Mutating a minibinder against a DUF2513 domain-containing protein

The target was a DUF2513 domain-containing protein from Companilactobacillus.

Target sequence: MNDFDMYKMILEIIADKNPKDLQALLDESQHYQFVKNYIASDEPNSFLIQNIQDMTLNMINDGLISAVVSPLKYVTLIKFNGLTVLGFQYLKKLKEQDTRQTIEKILNQEGHVVSSKNLTEILSKLIF

Starting binder: NNGERYKVFVEILATPDDPFGLILIVEVPSKEKAERLRAFVEKVKAYDDQDDAWEAILEFLEEL

Predicted starting complex, target first:
Amino acid sequence: MNDFDMYKMILEIIADKNPKDLQALLDESQHYQFVKNYIASDEPNSFLIQNIQDMTLNMINDGLISAVVSPLKYVTLIKFNGLTVLGFQYLKKLKEQDTRQTIEKILNQEGHVVSSKNLTEILSKLIF
Amino acid sequence: NNGERYKVFVEILATPDDPFGLILIVEVPSKEKAERLRAFVEKVKAYDDQDDAWEAILEFLEEL
């Protein structure tokens, strides 16, 4: 499972499907081949679901996703408003043919892993 | 321990067309609360409506 695929998927779903909440985002994620491959594996779905939630919250905090985050007793509820202007700019860059290769090359040269933080920082530099 | 968190992943009412079913990620401060939640979730598996199950779990958490 690759953090790049998950990062791009989250932005695509929010932009294209307008999910109301995390449950709806997760429902739409099941159409993606890498998610189907994960579900078919022996790995627990809870790991995938937690990673999607954590990355979504990071994207909200980074200003890519507009959402209301409600910290209830024992749960965090997320209600999406949609992508911000910055979120659409990031998604547009991610859809460009060479962006994946460019990002992976940069991360490999710097000895960094593919992570939400590293992706956000690199995309900012590629766009601005 | 007061800083400990126990995660309970609720994944119930899955169908062939909805392989995740109802998803809820819960963090509780003790193993005992996690066990009580898991026992309640087993009862909620008998529900036939995801919205009813969702509301029942949230209401249970308010009292947990």
């Amino acid at each position: 499972m690759n953090d790049f695929d998950m990062y791009k998927m989250i932005l695509e779903i929010i932009a294209d499907k307008n999910p109301k909440d995390l449950q709806a985002l997760l429902d739409e994620s099941q159409h993606y081949q890498f998610v189907k491959n994960y579900i078919a594996s022996d790995e627990p779905n809870s790991f995938l679901i937690q990673n999607i939630q954590d990355m979504t919250l990071n994207m909200i905090n980074d200003g890519l996703i507009s959402a209301v985050v409600s910290p209830l007793k024992y749960v965090t509820l997320i209600k999406f408003n949609g992508l911000t202007v910055l979120g659409f700019q990031y998604l547009k860059k991610l859809k460009e043919q060479d962006t994946r290769q460019t990002i992976e090359k940069i991360l490999n040269q710097e000895g960094h892993v593919v992570s939400s933080k590293n992706l956000t920082e690199i995309l900012s530099k590629l766009i601005f | 321990n007061n800083g400990e968190r126990y995660k309970v992943f609720v994944e119930i009412l899955a169908t062939p067309d909805d392989p995740f079913g109802l998803i809820l990620i819960v963090e509780v401060p003790s193993k005992e609360k996690a066990e009580r939640l898991r026992a309640f979730v087993e009862k909620v598996k008998a529900y036939d409506d995801q919205d009813d199950a969702w509301e029942a779990i949230l209401e249970f958490l308010e009292e947990l």

Every structure here was predicted, and every binding outcome was computed from the modelled interface rather than measured.

Trial 1. The predicted binding outcome for Val26 to Met in the binder, with the starting design as the incumbent, was a large loss. Val26 sat in the binder's second strand, against the target's Tyr74 and Val75. With methionine there, the binder could not be placed reliably. A short, β-branched side chain probably suited this spot better than a long, flexible one.

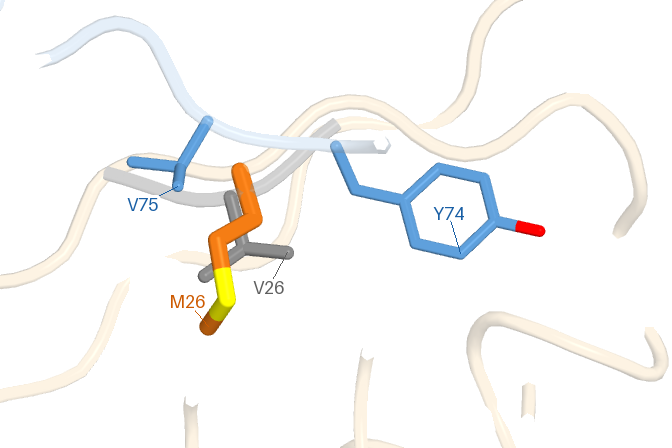
Binder Val26 to Met beside target Tyr74 and Val75, with the old side chain gray, the new one orange and the target's residues blue. The close-ups each come from a single predicted structure, whose polar contacts are dashed; the text counts only contacts that most of the models share.

Trial 2. Leu24 to Val in the binder was a regression from the incumbent in predicted binding. Leu24, also in the second strand, had rested on the target's Val75, and the variant gave no trustworthy complex. Valine is comfortable in a strand, so I suspect the trouble was its shorter reach.

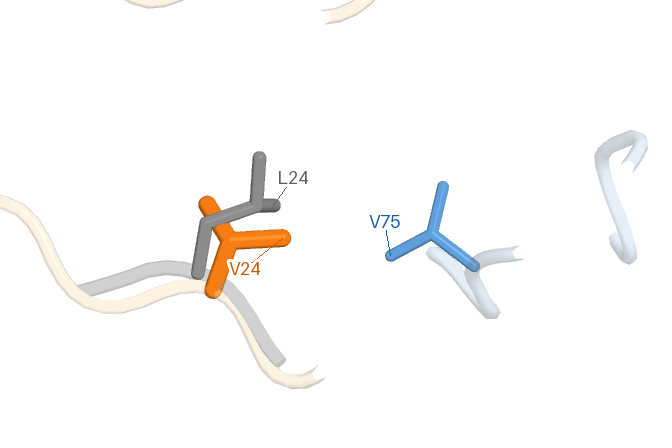
Binder Leu24 to Val, with target Val75.

Trial 3. Ile25 to Val and Leu58 to His in the binder together weakened predicted binding. Ile25, in the second strand, had leaned on the target's Ile49, while Leu58, in the second helix, only grazed the target's Val75. Both mutations reduced hydrophobic character, but the variant's docking was uncertain, and this trial could not apportion the loss.

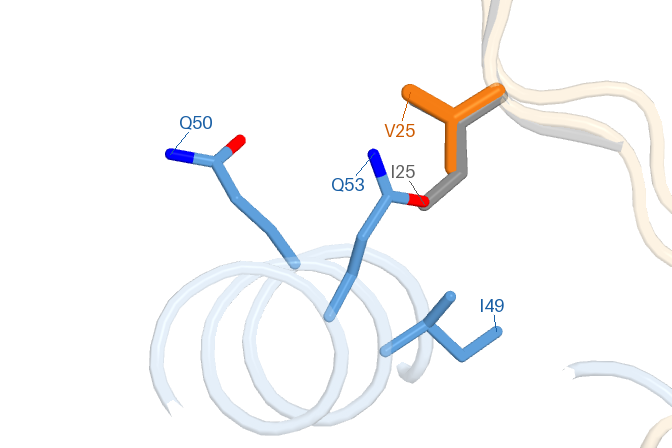
Binder Ile25 to Val, with target Ile49, Gln50 and Gln53.

Trial 4. For Glu27 to Met in the binder, the computed outcome against the incumbent was a loss. This second-strand residue made a backbone-to-backbone hydrogen bond with the target's Tyr74, and methionine kept it. The binder's Pro19 even picked up a contact with the target's Ile39, so the contacts did not explain the result.

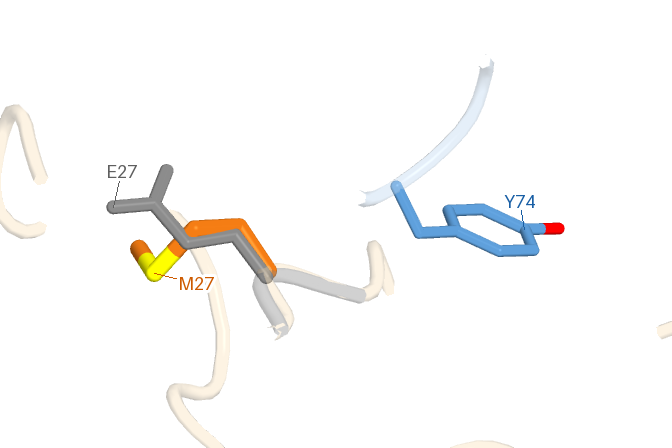
Binder Glu27 to Met, with target Tyr74.

Trial 5. Phe20 to Trp with Ile23 to Val in the binder brought essentially no change in predicted binding, and the incumbent stayed. Phe20 reached from a loop to the target's Leu26, Gln30, Ile39, Asn45 and Ile49. Tryptophan traded Asn45 for the target's Val35 and Leu48, keeping the backbone hydrogen bond to Gln30, while the binder's Phe9 took up contact with Asn45. In the second strand, Val23 preserved isoleucine's backbone hydrogen bond to target Gln23 and its packing against target Leu26 and Ile49. This largely hydrophobic patch seemed to tolerate some variation in size.

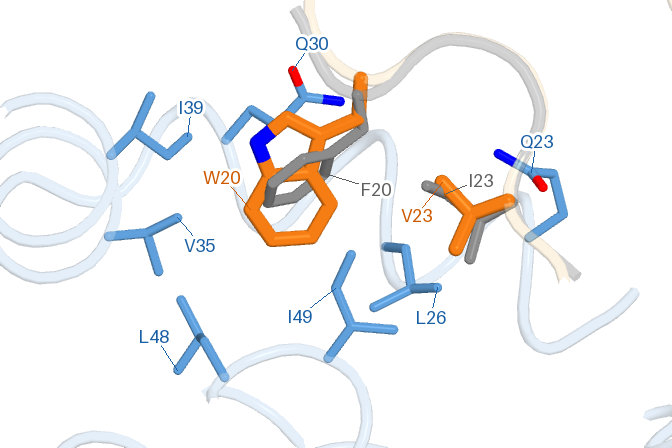
Binder Phe20 to Trp and Ile23 to Val, with target Gln23, Leu26, Gln30, Val35, Ile39, Leu48 and Ile49.

Trial 6. Leu22 to Gln in the binder sharply weakened predicted binding. This second-strand leucine only brushed the target's Gln23, yet without it no dependable binding mode emerged. So slight a contact hardly explained the loss. The leucine may have been supporting the binder's own fold, a job a polar amide would do poorly.

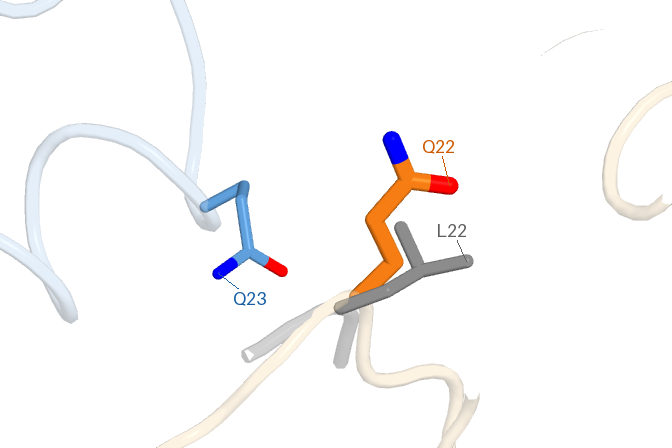
Binder Leu22 to Gln, with target Gln23.

Trial 7. The predicted outcome for the binder's Phe20 to Ser and Leu22 to Phe, relative to the incumbent, was a large loss. The variant had no convincing placement on the target. Serine could scarcely cover the surface around target Leu26, Ile39 and Ile49 as the ring had, and a phenylalanine at binder position 22 might have crowded its neighbours. Either mutation, or both, could have been responsible.

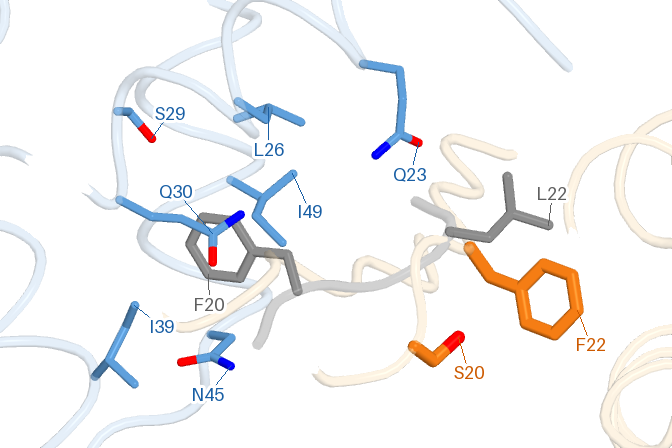
Binder Phe20 to Ser and Leu22 to Phe, laid onto the incumbent's pose, with target Gln23, Leu26, Ser29, Gln30, Ile39, Asn45 and Ile49.

Trial 8. Gly21 to Asn in the binder was a step back from the incumbent in computed binding. The backbone of this loop glycine had hydrogen-bonded to the target's Gln23, and the mutant complex was too uncertain to read. Perhaps the loop needed glycine's conformational freedom, or had no room for a side chain.

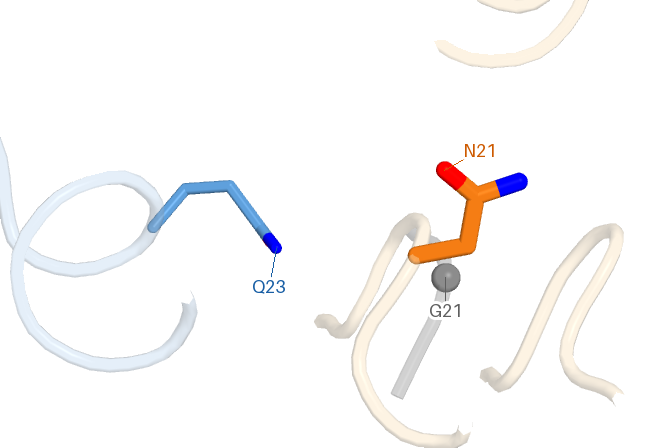
Binder Gly21 to Asn, with target Gln23.

Trial 9. Asp18 to Asn and Gln50 to Arg in the binder greatly strengthened predicted binding, and this variant became the incumbent. The binder's Asp18, in a loop, had hydrogen-bonded to target Gln30 while holding its negative charge close to target Asp27. Neutral asparagine hydrogen-bonded to both. In the binder's second helix, Gln50 had made no lasting contact, whereas arginine lay against target Gln23 and formed a salt bridge with that same Asp27. Binder Pro19 also gained contact with target Ile39. The pair plausibly worked by turning repulsion around one carboxylate into attraction, though their shares could not be separated.

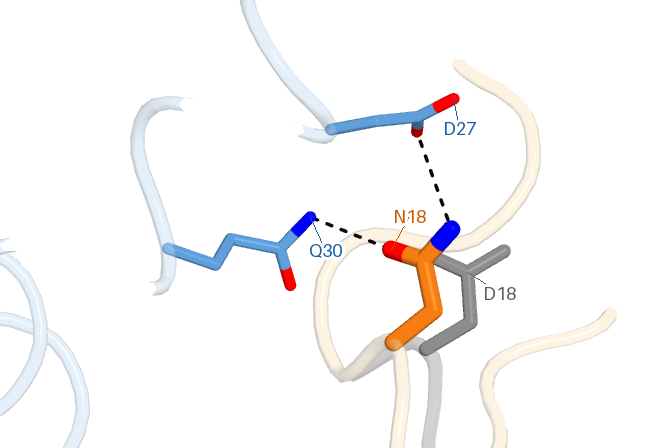
Binder Asp18 to Asn, with target Asp27 and Gln30.

Trial 10. With the new incumbent as the comparison, the predicted outcome for Phe9 to Trp and Leu58 to Tyr in the binder was a loss. Trp9, in the first strand, touched target Ser46 and Ile49 as phenylalanine had, and Tyr58 reached target Leu72. Elsewhere, binder Glu11 lost its packing against target Asn45, as did binder Ile25 against target Gln53. The extra bulk from one or both mutations may have shifted the fit.

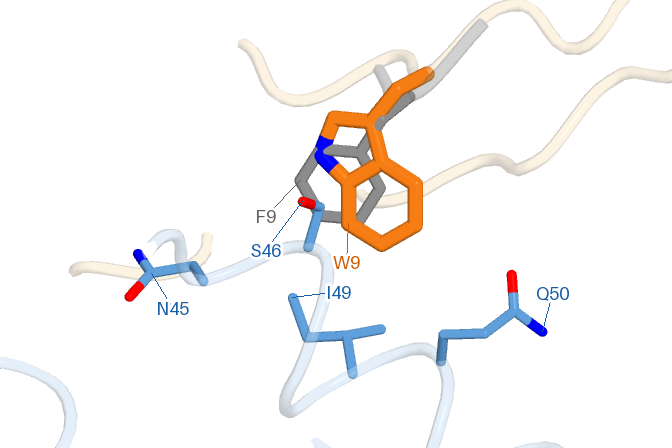
Binder Phe9 to Trp, with target Asn45, Ser46, Ile49 and Gln50.

Trial 11. Ile23 to Glu in the binder was a severe regression from the incumbent in predicted binding. Glutamate kept the backbone hydrogen bond to target Gln23 and still lay on target Leu26 and Ile49, although binder Glu11 and Ile25 lost the same packing as in the previous trial. Since valine had been tolerated here alongside another mutation, the likely cost was stripping water from a charged group and pressing it against hydrocarbon.

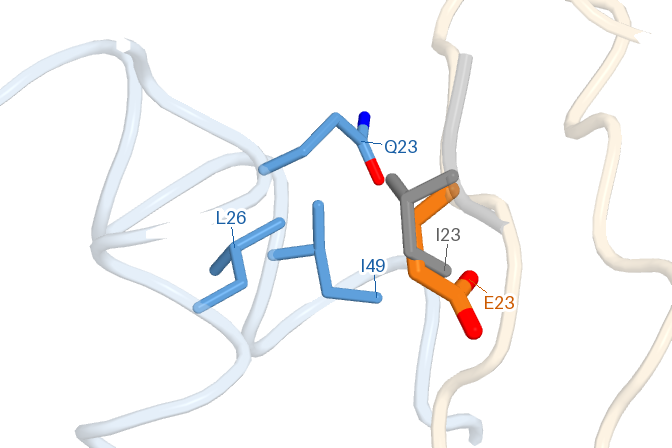
Binder Ile23 to Glu, with target Gln23, Leu26 and Ile49.

Trial 12. Ile25 to Val in the binder, this time alone, weakened predicted binding. In the incumbent, isoleucine touched the target's Gln50 and Gln53, while valine reached only Gln53. Both residues favor strands, so the isoleucine's extra carbon apparently mattered for spanning the gap to the target's helix.

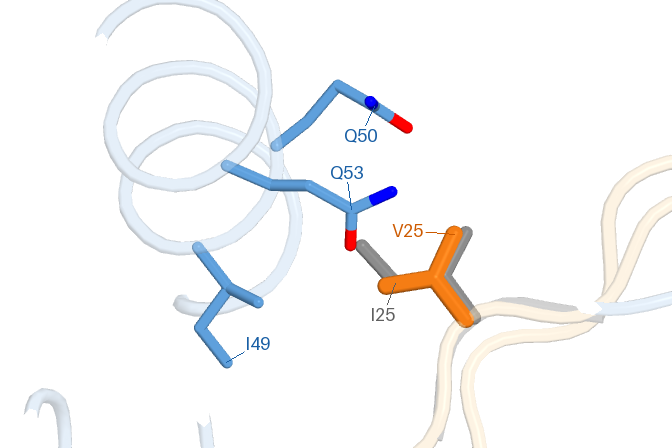
Binder Ile25 to Val, with target Ile49, Gln50 and Gln53.

Trial 13. The computed binding outcome for Val28 to Trp in the binder was a large loss against the incumbent. Val28, in the second strand, had nestled against the target's Tyr74. No credible complex was obtained with tryptophan, whose indole was probably too big for the space beside that ring.

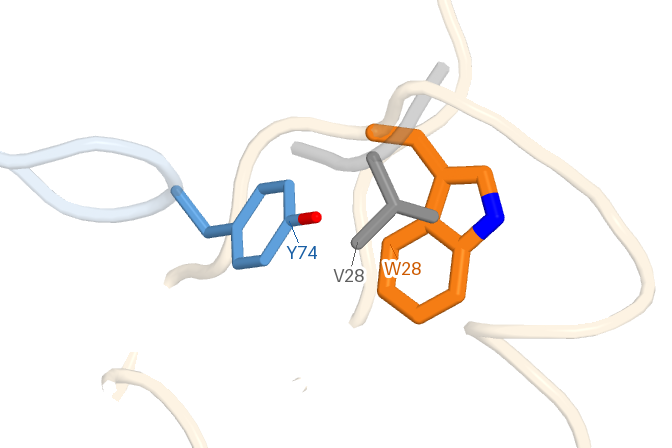
Binder Val28 to Trp, with target Tyr74.

Trial 14. Lys33 to Arg in the binder made no appreciable difference to predicted binding and was not kept. Lysine, in the first helix, had only skimmed the target's Tyr74, whereas arginine hydrogen-bonded to it. Such a bond may do little more than replace one with water.

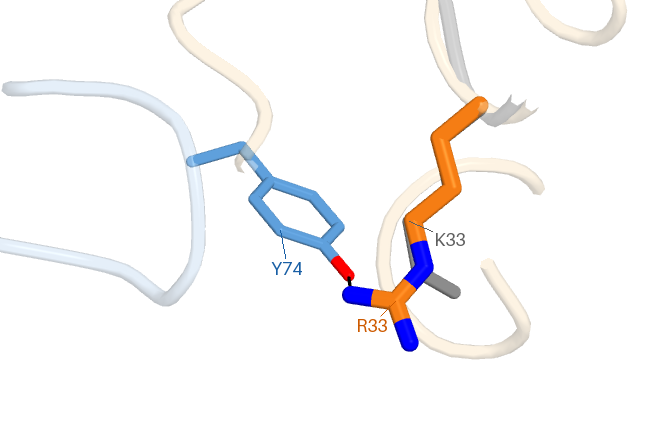
Binder Lys33 to Arg, with target Tyr74.

Trial 15. Phe20 to Leu and Asp51 to Glu in the binder strengthened predicted binding, and both were carried forward. Leucine kept the backbone hydrogen bond to target Gln30 and the packing against target Gln30, Ile39 and Asn45, but gave up the target's Leu26, Val35, Leu48 and Ile49. In the second helix, Glu51 formed a salt bridge with target Lys20, where the shorter aspartate had found no regular partner. Binder Phe9 also gained contact with target Gln50, and binder Glu11 exchanged its contacts with target Asn45 for packing against Ile49. The salt bridge may have outweighed the smaller footprint, or leucine may have fitted more comfortably; neither mutation was tried alone.

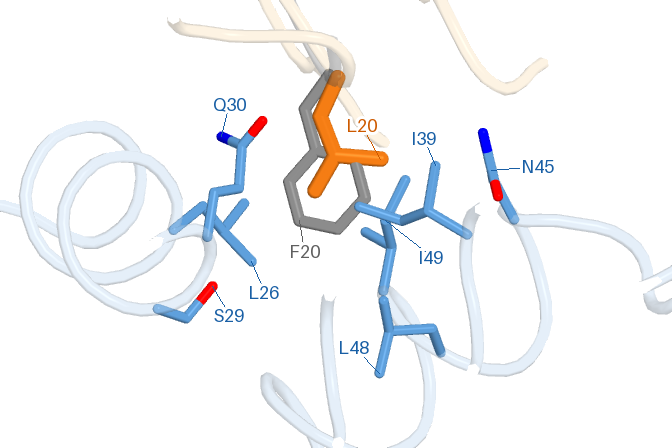
Binder Phe20 to Leu, with target Leu26, Ser29, Gln30, Ile39, Asn45, Leu48 and Ile49.

Trial 16. For Leu64 to Ser in the binder, the predicted outcome against the incumbent was a large loss. The C-terminal leucine had lain against target Tyr74 and made a backbone hydrogen bond to it. Serine did neither, and binder Pro29 also came away from the ring. Binder Lys33 gained packing and a hydrogen bond there, but these seemed a poor substitute for hydrophobic cover.

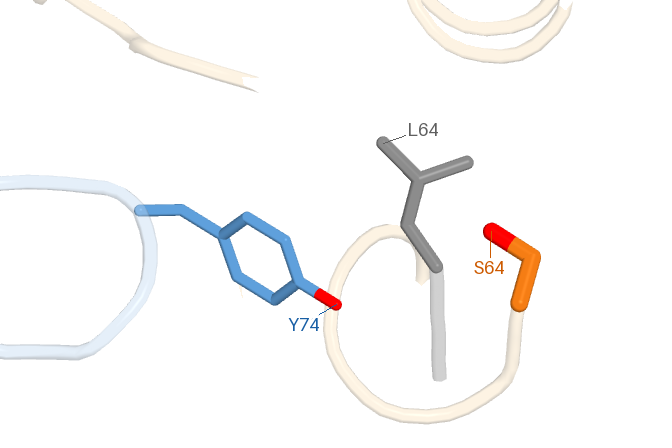
Binder Leu64 to Ser, with target Tyr74.

Trial 17. Trp54 to Arg in the binder improved on the incumbent in predicted binding, and the variant took its place. Tryptophan, in the second helix, had rested on target Leu77, while arginine made only glancing contact with Leu77 and the target's Asp21. Those contacts did not account for the gain. Longer-range attraction to Asp21 was one possibility.

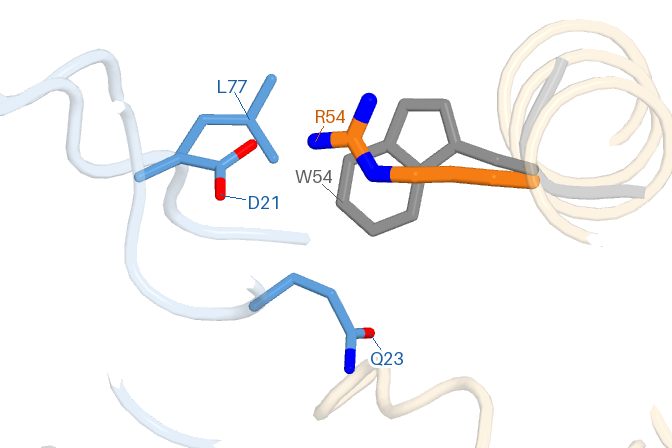
Binder Trp54 to Arg, with target Asp21, Gln23 and Leu77.

Trial 18. Glu11 to Ser and Glu63 to Gln in the binder left predicted binding about as it was, so the incumbent stood. Serine lost the contact that Glu11 had made from the first strand to target Ile49, and position 63, in the second helix, had no consistent target partner with either residue. Neither glutamate appeared essential.

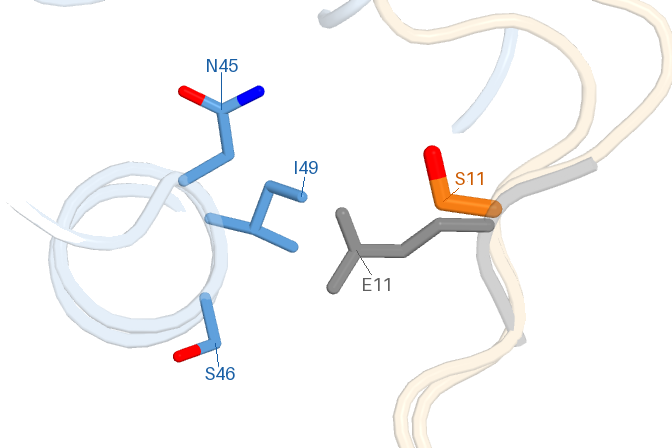
Binder Glu11 to Ser, with target Asn45, Ser46 and Ile49.

Trial 19. The predicted binding outcome for Arg50 to Asn in the binder, compared with the incumbent, was a large loss. Asparagine lost both the packing against target Gln23 and the salt bridge with target Asp27. Binder Asn18 also lost its hydrogen bond to Asp27, and binder Phe9 its contact with target Ile49. This single mutation suggested that arginine's reach and charge mattered, and that it helped hold other contacts in place.

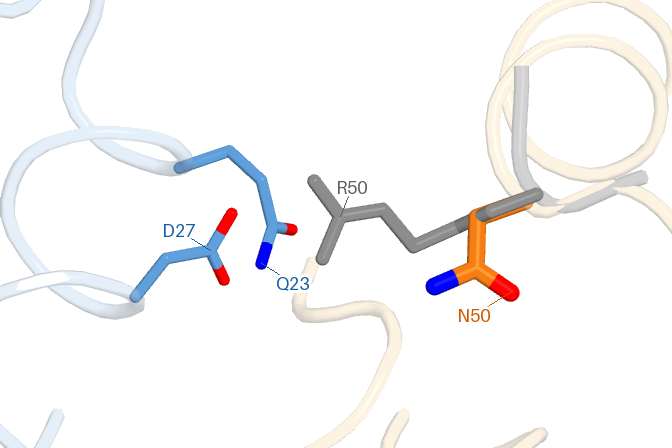
Binder Arg50 to Asn, with target Gln23 and Asp27.

The best design was the one from trial 17, carrying Asp18 to Asn, Phe20 to Leu, Gln50 to Arg, Asp51 to Glu and Trp54 to Arg. Its interface was modelled with confidence, and its predicted binding was far better than that of the starting design.

Final binder: NNGERYKVFVEILATPDNPLGLILIVEVPSKEKAERLRAFVEKVKAYDDREDAREAILEFLEEL

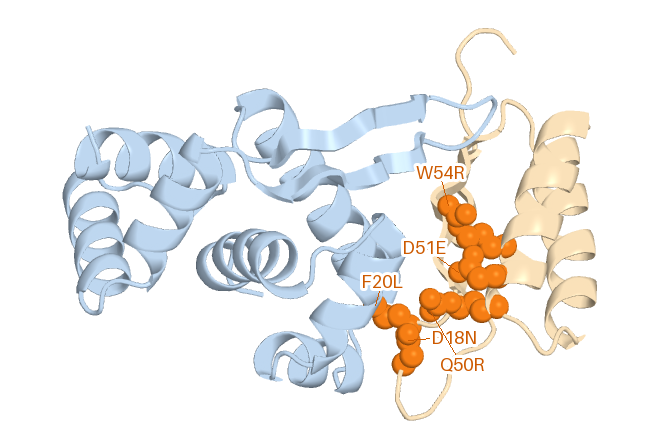
The whole final complex, with the target pale blue, the binder pale orange and the side chains that differ from the start as orange spheres.

The predictions favored a binder that complemented the charges around the target's Asp27. That meant a long, positive side chain at binder position 50, together with a neutral hydrogen-bond donor in place of an acid at 18. Arginine was preferred to tryptophan at binder position 54, for unclear reasons. The case for binder Glu51 was less certain, since it arrived with another mutation and its salt bridge was not among the final model's contacts.

Against the target's Leu26, Ile39 and Ile49, they favored hydrophobic binder residues: Phe9, Leu20, Ile23 and Ile25. Binder position 20 accommodated leucine or an aromatic ring in the combinations tried, position 23 fared badly with an acid, and position 25 did better with isoleucine than with valine. The binder's Gly21, Leu22, Leu24 and Glu27 were also worth keeping, even though their side chains offered the target little or no contact in the final model.

Around the target's Tyr74, the predictions favored a close hydrophobic fit, with compact valines at binder positions 26 and 28, a backbone hydrogen bond from 27, and cover from binder Pro29, Leu61 and Leu64. The things to avoid were larger side chains at binder positions 26 and 28, polar replacements at 22, 23 and 64, and the loss of the arginine paired with the target's Asp27.